# Fitting a minibinder to a sea anemone phospholipase

The target was A2-actitoxin-Cgg2a, a sea anemone phospholipase A2, from a family of enzymes that cleave phospholipids.

Target sequence: GVWQFAYMIAKYTGRNPLDYWGYGCWCGLGGKGNPVDAVDRCCYVHDVCYNSITQGPRPTCSRIAPYHKNYYFTGKKCSTGWLTSKCGRAICACDIAAVKCFRRNHFNKKYRLYKKNIC

The starting 71-residue minibinder: MTLRKDDPDFQAAFLLSIAKNSGKGSPSLIRKAKKLLKRLKNADEDTFNEKMKEFQEENSEDLGGVAAFAI

Folding the sequences together gives this model.
């Protein structure tokens, strides 16, 4: 869910996770146009990841699951085992990949709450 | 995030995320969230992002502290 993702962002980047909400053209809800930088490309790839698990004839997750379904993780690893669901593990994998992407890329403050009409 | 602000599924997901993470499911916080979504129904994307960010900041303690202010 969105809260697990926010916690990961805070823990692994040391940055307020709301700094990513509305960053560039792809971070936050929806998205269009070309990513403005590497961090924005992280968000584009994350959106593609969520689409890959929620669309198609037999989706792993419902359309709203990525935003509310809880999963568990320890360190940089998603929890597995008989108490975890395929959907939860899939969402966690998307979120972990995005957080690792954020951590290795420079955050440009000028793209916070970026005006979407430019995208 | 792939859901758009005007998608009914976004509203359901947002309210469910609050219910799951606001301890005991604070009814007043759910009511505040519903009122916010109604007021932002026709807002442009920039206004929506600003007001949603403000809501999360103002209610971070009630949301279990994991969001923006858990850091």
């Amino acid at each position: 869910g969105v809260w697990q993702f926010a916690y990961m962002i805070a823990k692994y980047t040391g940055r307020n996770p709301l700094d990513y909400w509305g960053y560039g053209c792809w971070c936050g809800l929806g998205g269009k146009g070309n990513p403005v930088d590497a961090v924005d490309r992280c968000c584009y790839v994350h959106d593609v990841c969520y689409n890959s698990i929620t669309q198609g004839p037999r989706p792993t997750c419902s359309r709203i699951a990525p935003y509310h379904k809880n999963y568990y993780f320890t360190g940089k690893k998603c929890s597995t085992g008989w108490l975890t669901s395929k959907c939860g593990r899939a969402i966690c994998a998307c979120d972990i990949a995005a957080v690792k992407c954020f951590r290795r890329n420079h955050f440009n403050k000028k793209y916070r709450l970026y005006k979407k009409n430019i995208c | 995030m792939t859901l758009r602000k005007d998608d009914p599924d976004f509203q359901a997901a947002f309210l469910l995320s609050i219910a799951k993470n606001s301890g005991k499911g604070s009814p007043s916080l759910i009511r505040k969230a519903k009122k916010l979504l109604k007021r932002l129904k026709n807002a442009d994307e920039d206004t929506f992002n600003e007001k949603m960010k403000e809501f999360q900041e103002e209610n971070s303690e009630d949301l279990g502290g994991v969001a923006a202010f858990a850091i």

The target's site combined helical residues, including W3, L18, D47, Y67 and H68, with loops carrying W21, G28 to G31, R63 and K115. All structures and binding effects here were computed rather than measured, and could be mistaken. Each variant was built on and compared with the reference, the best design so far.

## 1. D7V/K53F/A68K

D7V/K53F/A68K was expected to weaken binding. The binder's loop residue D7 had formed a salt bridge with the target's R63, while K53, in helix 3, lay against the target's L18, which A68 only grazed. Valine cannot form that bridge, a possible cause, but the variant had no reliable pose to inspect.

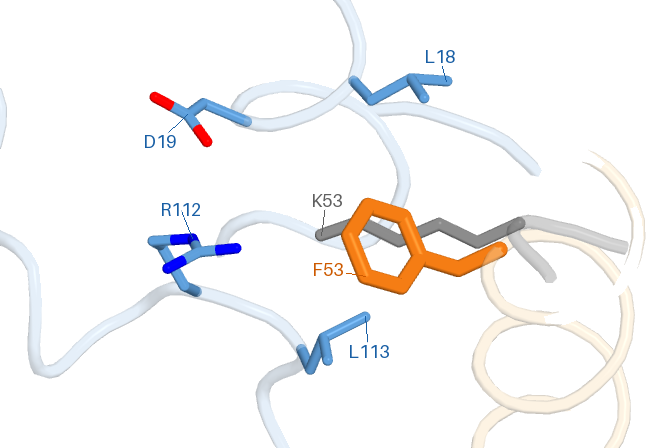
K53F near the target's L18, D19, R112 and L113, with the old side chain gray, the new orange and target residues blue. Throughout, dashed lines are the polar contacts of just the one model drawn; the text goes by what most predictions agree on, which may be fewer bonds.

## 2. L3V

With L3V, predicted binding got worse. In the binder's N-terminal loop, L3 had hydrogen-bonded backbone to backbone with the target's G30 and rested on its Y67. No convincing complex emerged; shorter, beta-branched valine may have struggled to keep both contacts.

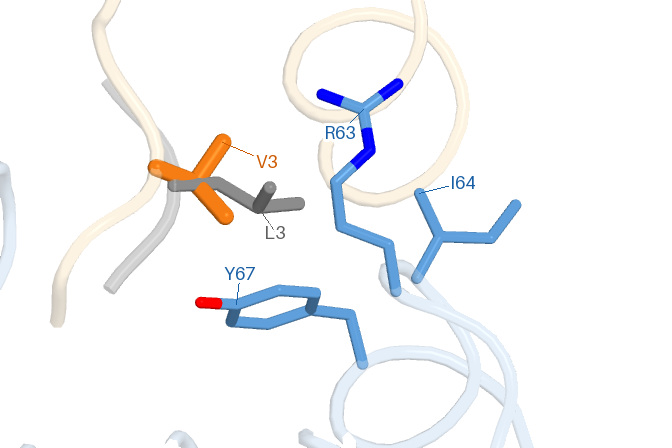
L3V beside the target's R63, I64 and Y67.

## 3. F10M/A13V/L16F

In the F10M/A13V/L16F variant, modelled recognition was poorer. Along binder helix 1, F10 had met the target's L29, A13 its I64 and Y67, and L16 its H68. All stayed hydrophobic, so shape may have mattered, though the uncertain pose singled out none.

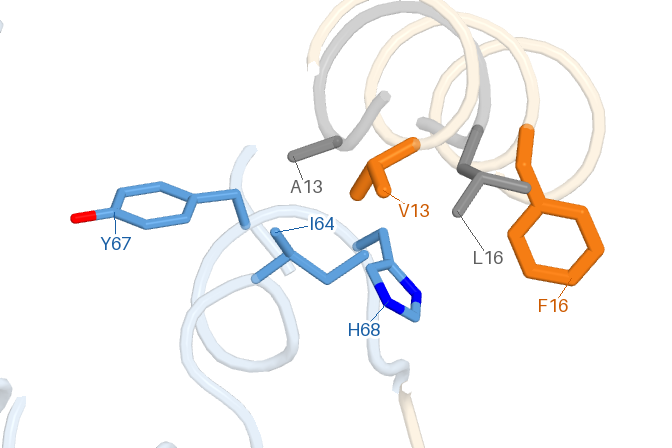
A13V/L16F overlaid on the earlier pose, by the target's I64, Y67 and H68.

## 4. V66K

The V66K variant, modelled with the target, was seemingly a weaker binder. Its placement was unclear. The binder's loop residue V66 had only brushed the target's W3, A6 and Y7, a largely nonpolar patch that might not welcome a charge.

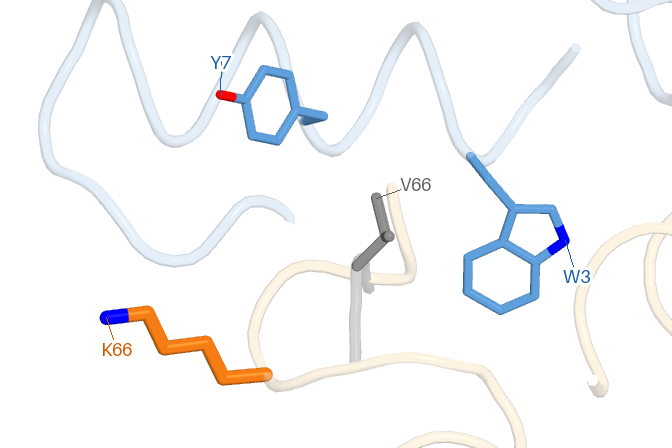
V66K overlaid on the earlier pose, near the target's W3 and Y7.

## 5. T2P

T2P greatly improved predicted affinity. In the N-terminal loop, threonine had packed against the target's D47 and N51 and hydrogen-bonded to its Y67. Proline gave up those bonds but kept the packing and added the target's Y50, while the binder's I71 reached the target's F102. The ring may have stiffened the terminus in a suitable shape. This variant became the reference.

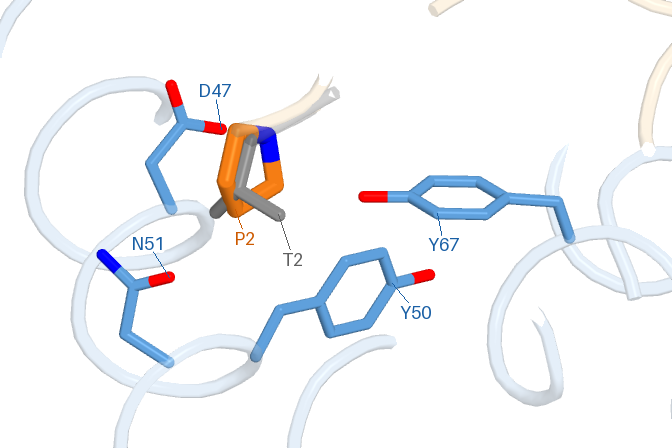
T2P among the target's D47, Y50, N51 and Y67.

## 6. M1G/K41E/A70P

The M1G/K41E/A70P variant was predicted to bind more tightly, and all three replacements were carried forward. G1 lost methionine's packing on the target's L29 and Y67 but kept the backbone hydrogen bonds to its G28, G30 and D47, suggesting that the side chain was dispensable. Binder position 41 made no steady contact either way, and P70 merely grazed the target's V2, where alanine had packed on its A6 and P17. These contacts did not explain the gain.

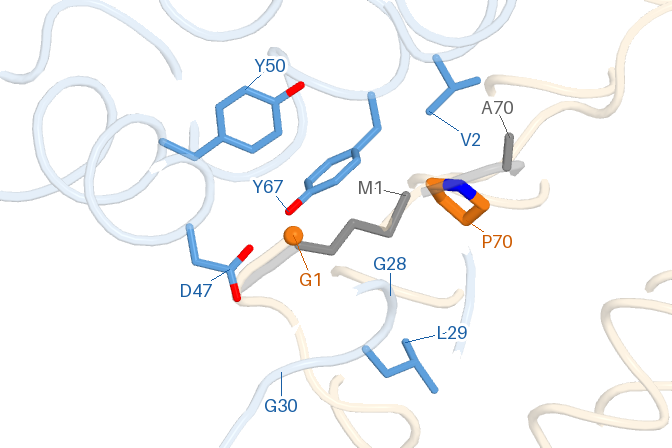
M1G/A70P with the target's V2, G28, L29, G30, D47 and Y67.

## 7. K5Y/E57M/F69Q

K5Y/E57M/F69Q was expected to weaken binding sharply. The binder's K5 had skimmed the target's L29, E57 had leaned on its L18, and F69 on its W21. Losing an aromatic partner for tryptophan could have hurt, but no dependable pose was found.

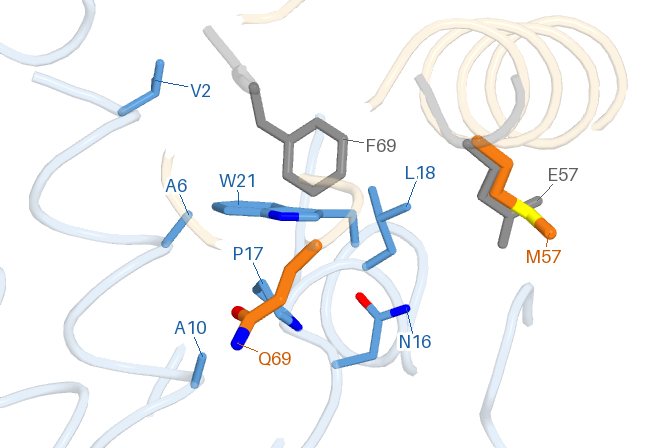
F69Q and E57M overlaid on the earlier pose, near the target's P17, L18 and W21.

## 8. K5Q/N21M/E45D

With K5Q/N21M/E45D, predicted binding got much worse, and the complex was unresolved. Besides the marginal K5, this altered the binder's N21, which had hydrogen-bonded to the target's W3, and E45, which had packed on its K116. Methionine lacks asparagine's amide and aspartate has less reach than glutamate; either might have mattered.

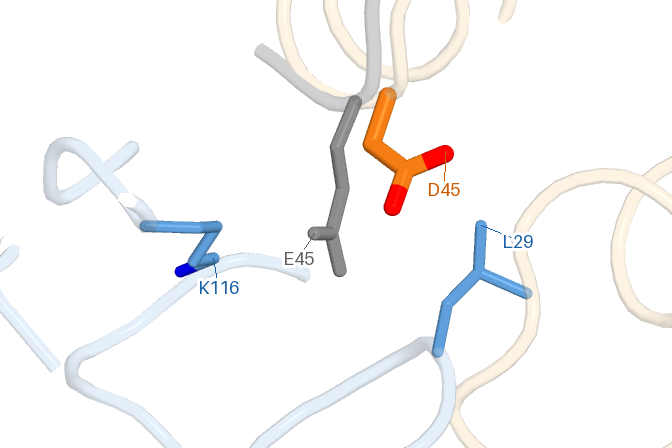
E45D overlaid on the earlier pose, with the target's L29 and K116.

## 9. D9H/L63T

In the D9H/L63T variant, modelled recognition was far poorer. D9, in binder helix 1, had paired with the target's R63 and touched its I64; L63, in helix 3, had covered its W3. A negative charge and a hydrophobic partner went together, and no trustworthy pose separated their effects.

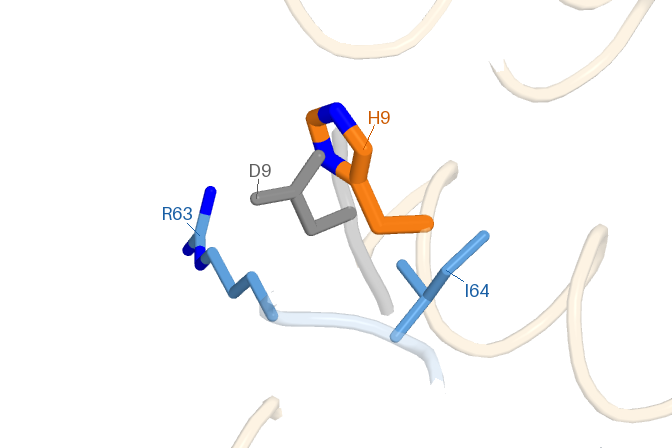
D9H beside the target's R63 and I64.

## 10. A13W/G64F

The modelled A13W/G64F variant was seemingly a much weaker binder, with no clear docking position. The binder's A13 had nestled against the target's I64 and Y67, and G64 had sat just off its W3. Large rings may have crowded either spot.

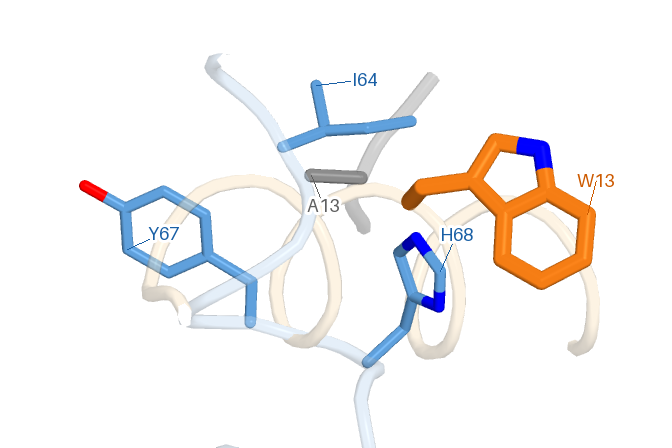
A13W overlaid on the earlier pose, against the target's I64, Y67 and H68.

## 11. P70A/I71V

P70A/I71V greatly reduced predicted affinity. At the binder's C-terminus, the restored alanine packed on the target's P17, and residue 71 left the target's L29 for its F5 and H46. The tail had apparently rearranged, perhaps for want of proline's rigidity. Hydrogen bonds gained with the target's W3 and W21 did not compensate.

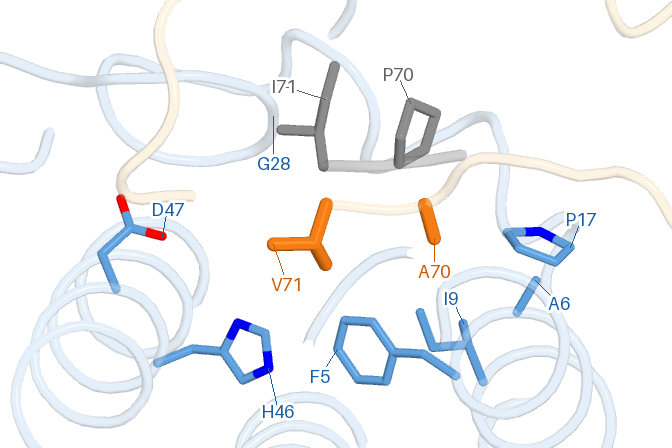
I71V/P70A near the target's F5, P17 and H46, with the old binder overlaid on the new pose.

## 12. P2A/F14L/I71V

The P2A/F14L/I71V variant was predicted to bind far less tightly, without a credible pose. The binder's F14 had made no steady contact, whereas P2 had fitted against the target's D47, Y50 and N51, and I71 against its L29. Losing the proline was one suspect; I71V, shared with the previous variant, was another.

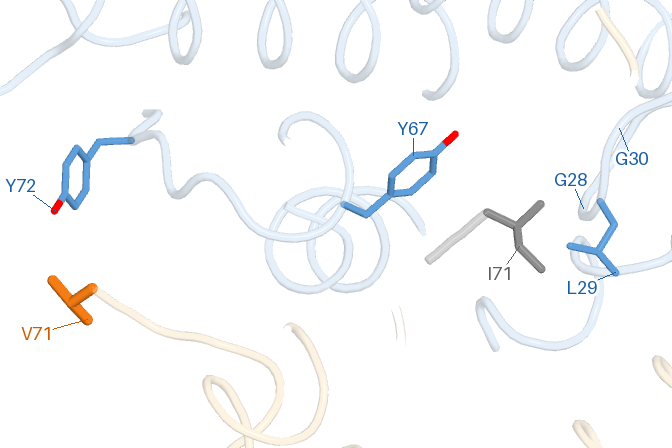
I71V overlaid on the earlier pose, near the target's G28, L29, G30 and Y67.

## 13. L3I/D9Q/F69Q

L3I/D9Q/F69Q was expected to weaken binding severely. It put a beta-branched residue against the target's Y67, neutralized a partner of its R63 and removed the ring beside its W21. Each echoed an earlier setback, but the pose was too uncertain to apportion blame.

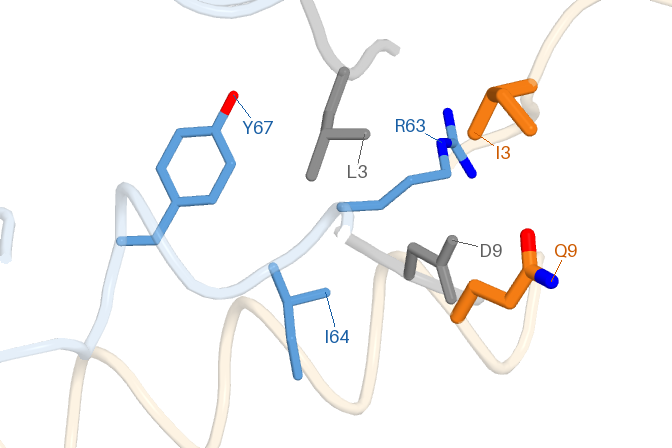
L3I/D9Q overlaid on the earlier pose, by the target's R63, I64 and Y67.

## 14. R4S

With R4S, predicted binding stayed about where it was. In the N-terminal loop, arginine had only brushed the target's L29, and serine brushed its L29 and G30, so the long, charged side chain probably contributed little. The reference kept R4.

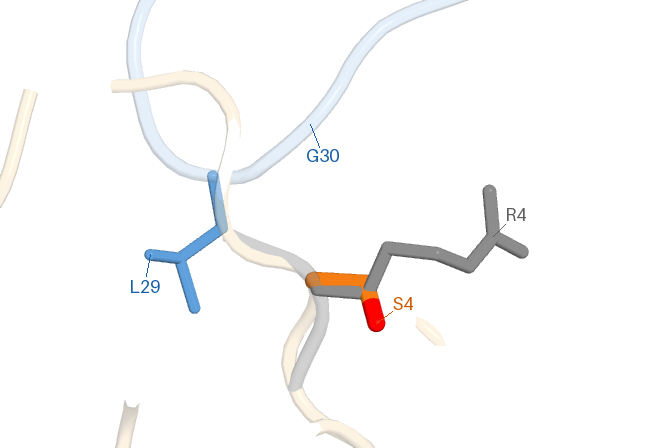
R4S next to the target's L29 and G30.

## 15. L16E/D46E/L63A

In the L16E/D46E/L63A variant, modelled recognition was far poorer, with no settled arrangement. The binder's leucines had packed on the target's H68 and W3, and D46 had hydrogen-bonded to its K116 backbone. Lost hydrophobic surface or an overlong acid could have been responsible.

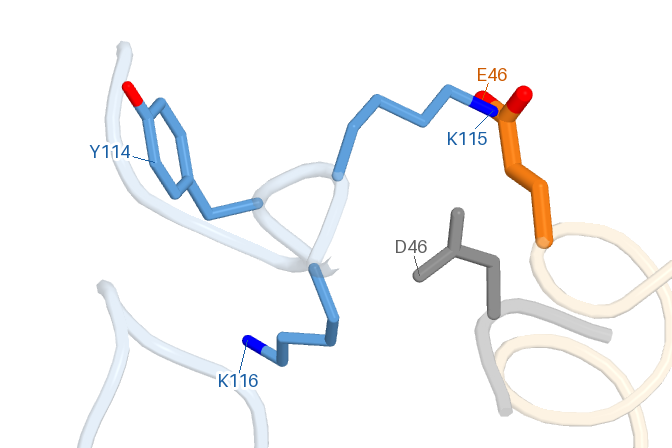
D46E overlaid on the earlier pose, by the target's Y114, K115 and K116.

## 16. G64A

The modelled G64A variant was seemingly a much weaker binder. Glycine, in the loop after helix 3, had grazed the target's W3; alanine made no steady contact. Despite gains elsewhere, the binder's K53, V66 and A67 lost their packing on the target's L113, A6 and L18, respectively. The loop may need a backbone shape that favors glycine, which would also fit the result with G64F.

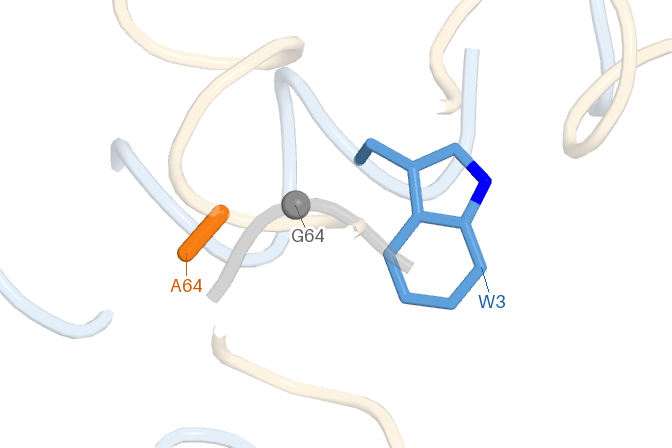
G64A near the target's W3.

## 17. K20N/Q56L

K20N/Q56L improved predicted affinity and became the reference. In binder helix 1, N20 gave up lysine's packing on the target's H68 but kept the hydrogen bonds, and added a backbone bond to its N70. In helix 3, L56 touched the target's W3 as well as L18, a good chemical match for leucine. The binder's S17 also gained hydrogen bonds to that tryptophan. Either replacement could have driven the improvement.

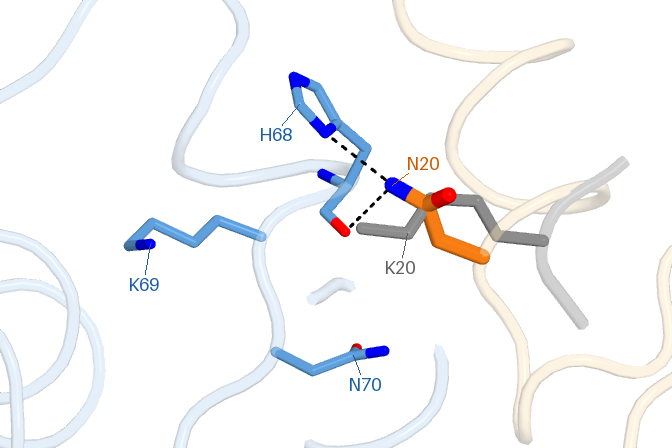
K20N with the target's H68, K69 and N70.

## 18. D46Q

The D46Q variant was predicted to bind less tightly. In helix 3, aspartate had packed on the target's K115 and hydrogen-bonded to its K116 backbone; glutamine only skimmed its L113 and K115. The binder's R4 also lost a bond to the target's G31. A short acid seemed better suited to this lysine-rich stretch.

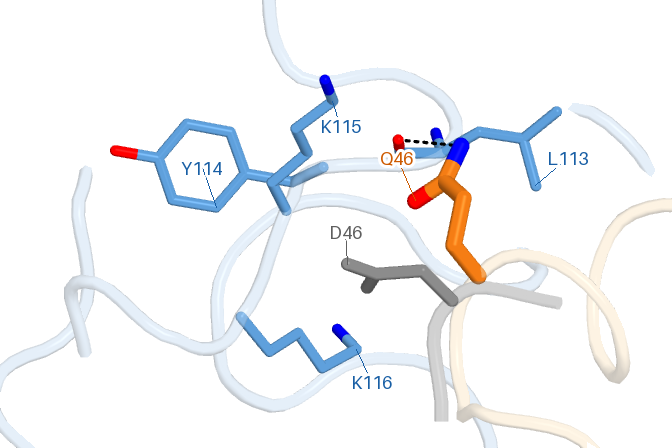
D46Q beside the target's L113, Y114, K115 and K116.

## What this target wants

The best design came from variant 17 and carried M1G/T2P/K20N/K41E/Q56L/A70P. It was predicted to bind far better than the start, with a confidently modelled interface.

Final sequence: GPLRKDDPDFQAAFLLSIANNSGKGSPSLIRKAKKLLKRLENADEDTFNEKMKEFLEENSEDLGGVAAFPI

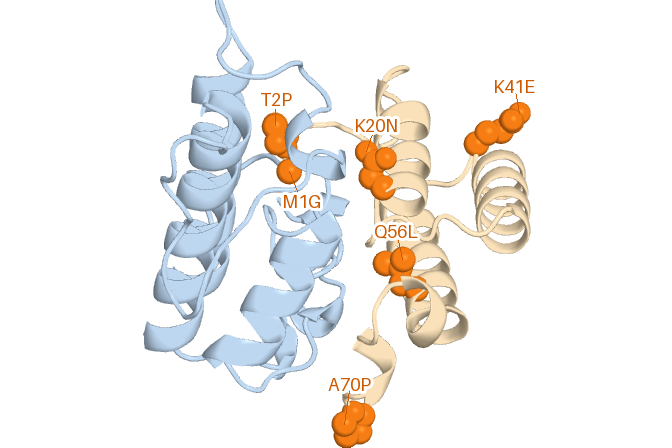
The final complex, with the target pale blue, the binder pale orange and side chains that differ from the start as orange spheres.

The predictions favored a binder N-terminus whose backbone bonded to the target's G28, G30 and D47, with proline at position 2 and leucine at 3. Single replacements also supported glycine at 64 and aspartate at 46, while position 4 tolerated serine.

Combined replacements offered more tentative guidance: acids at binder positions 7 and 9 for the target's R63, a small residue at 13, asparagine at 20 for the target's H68 and N70, leucines at 56 and 63 around its W3, and a tail retaining F69, P70 and I71. The predictions argued against valine at 3, added bulk at 64, lysine at 66 and glutamine at 46.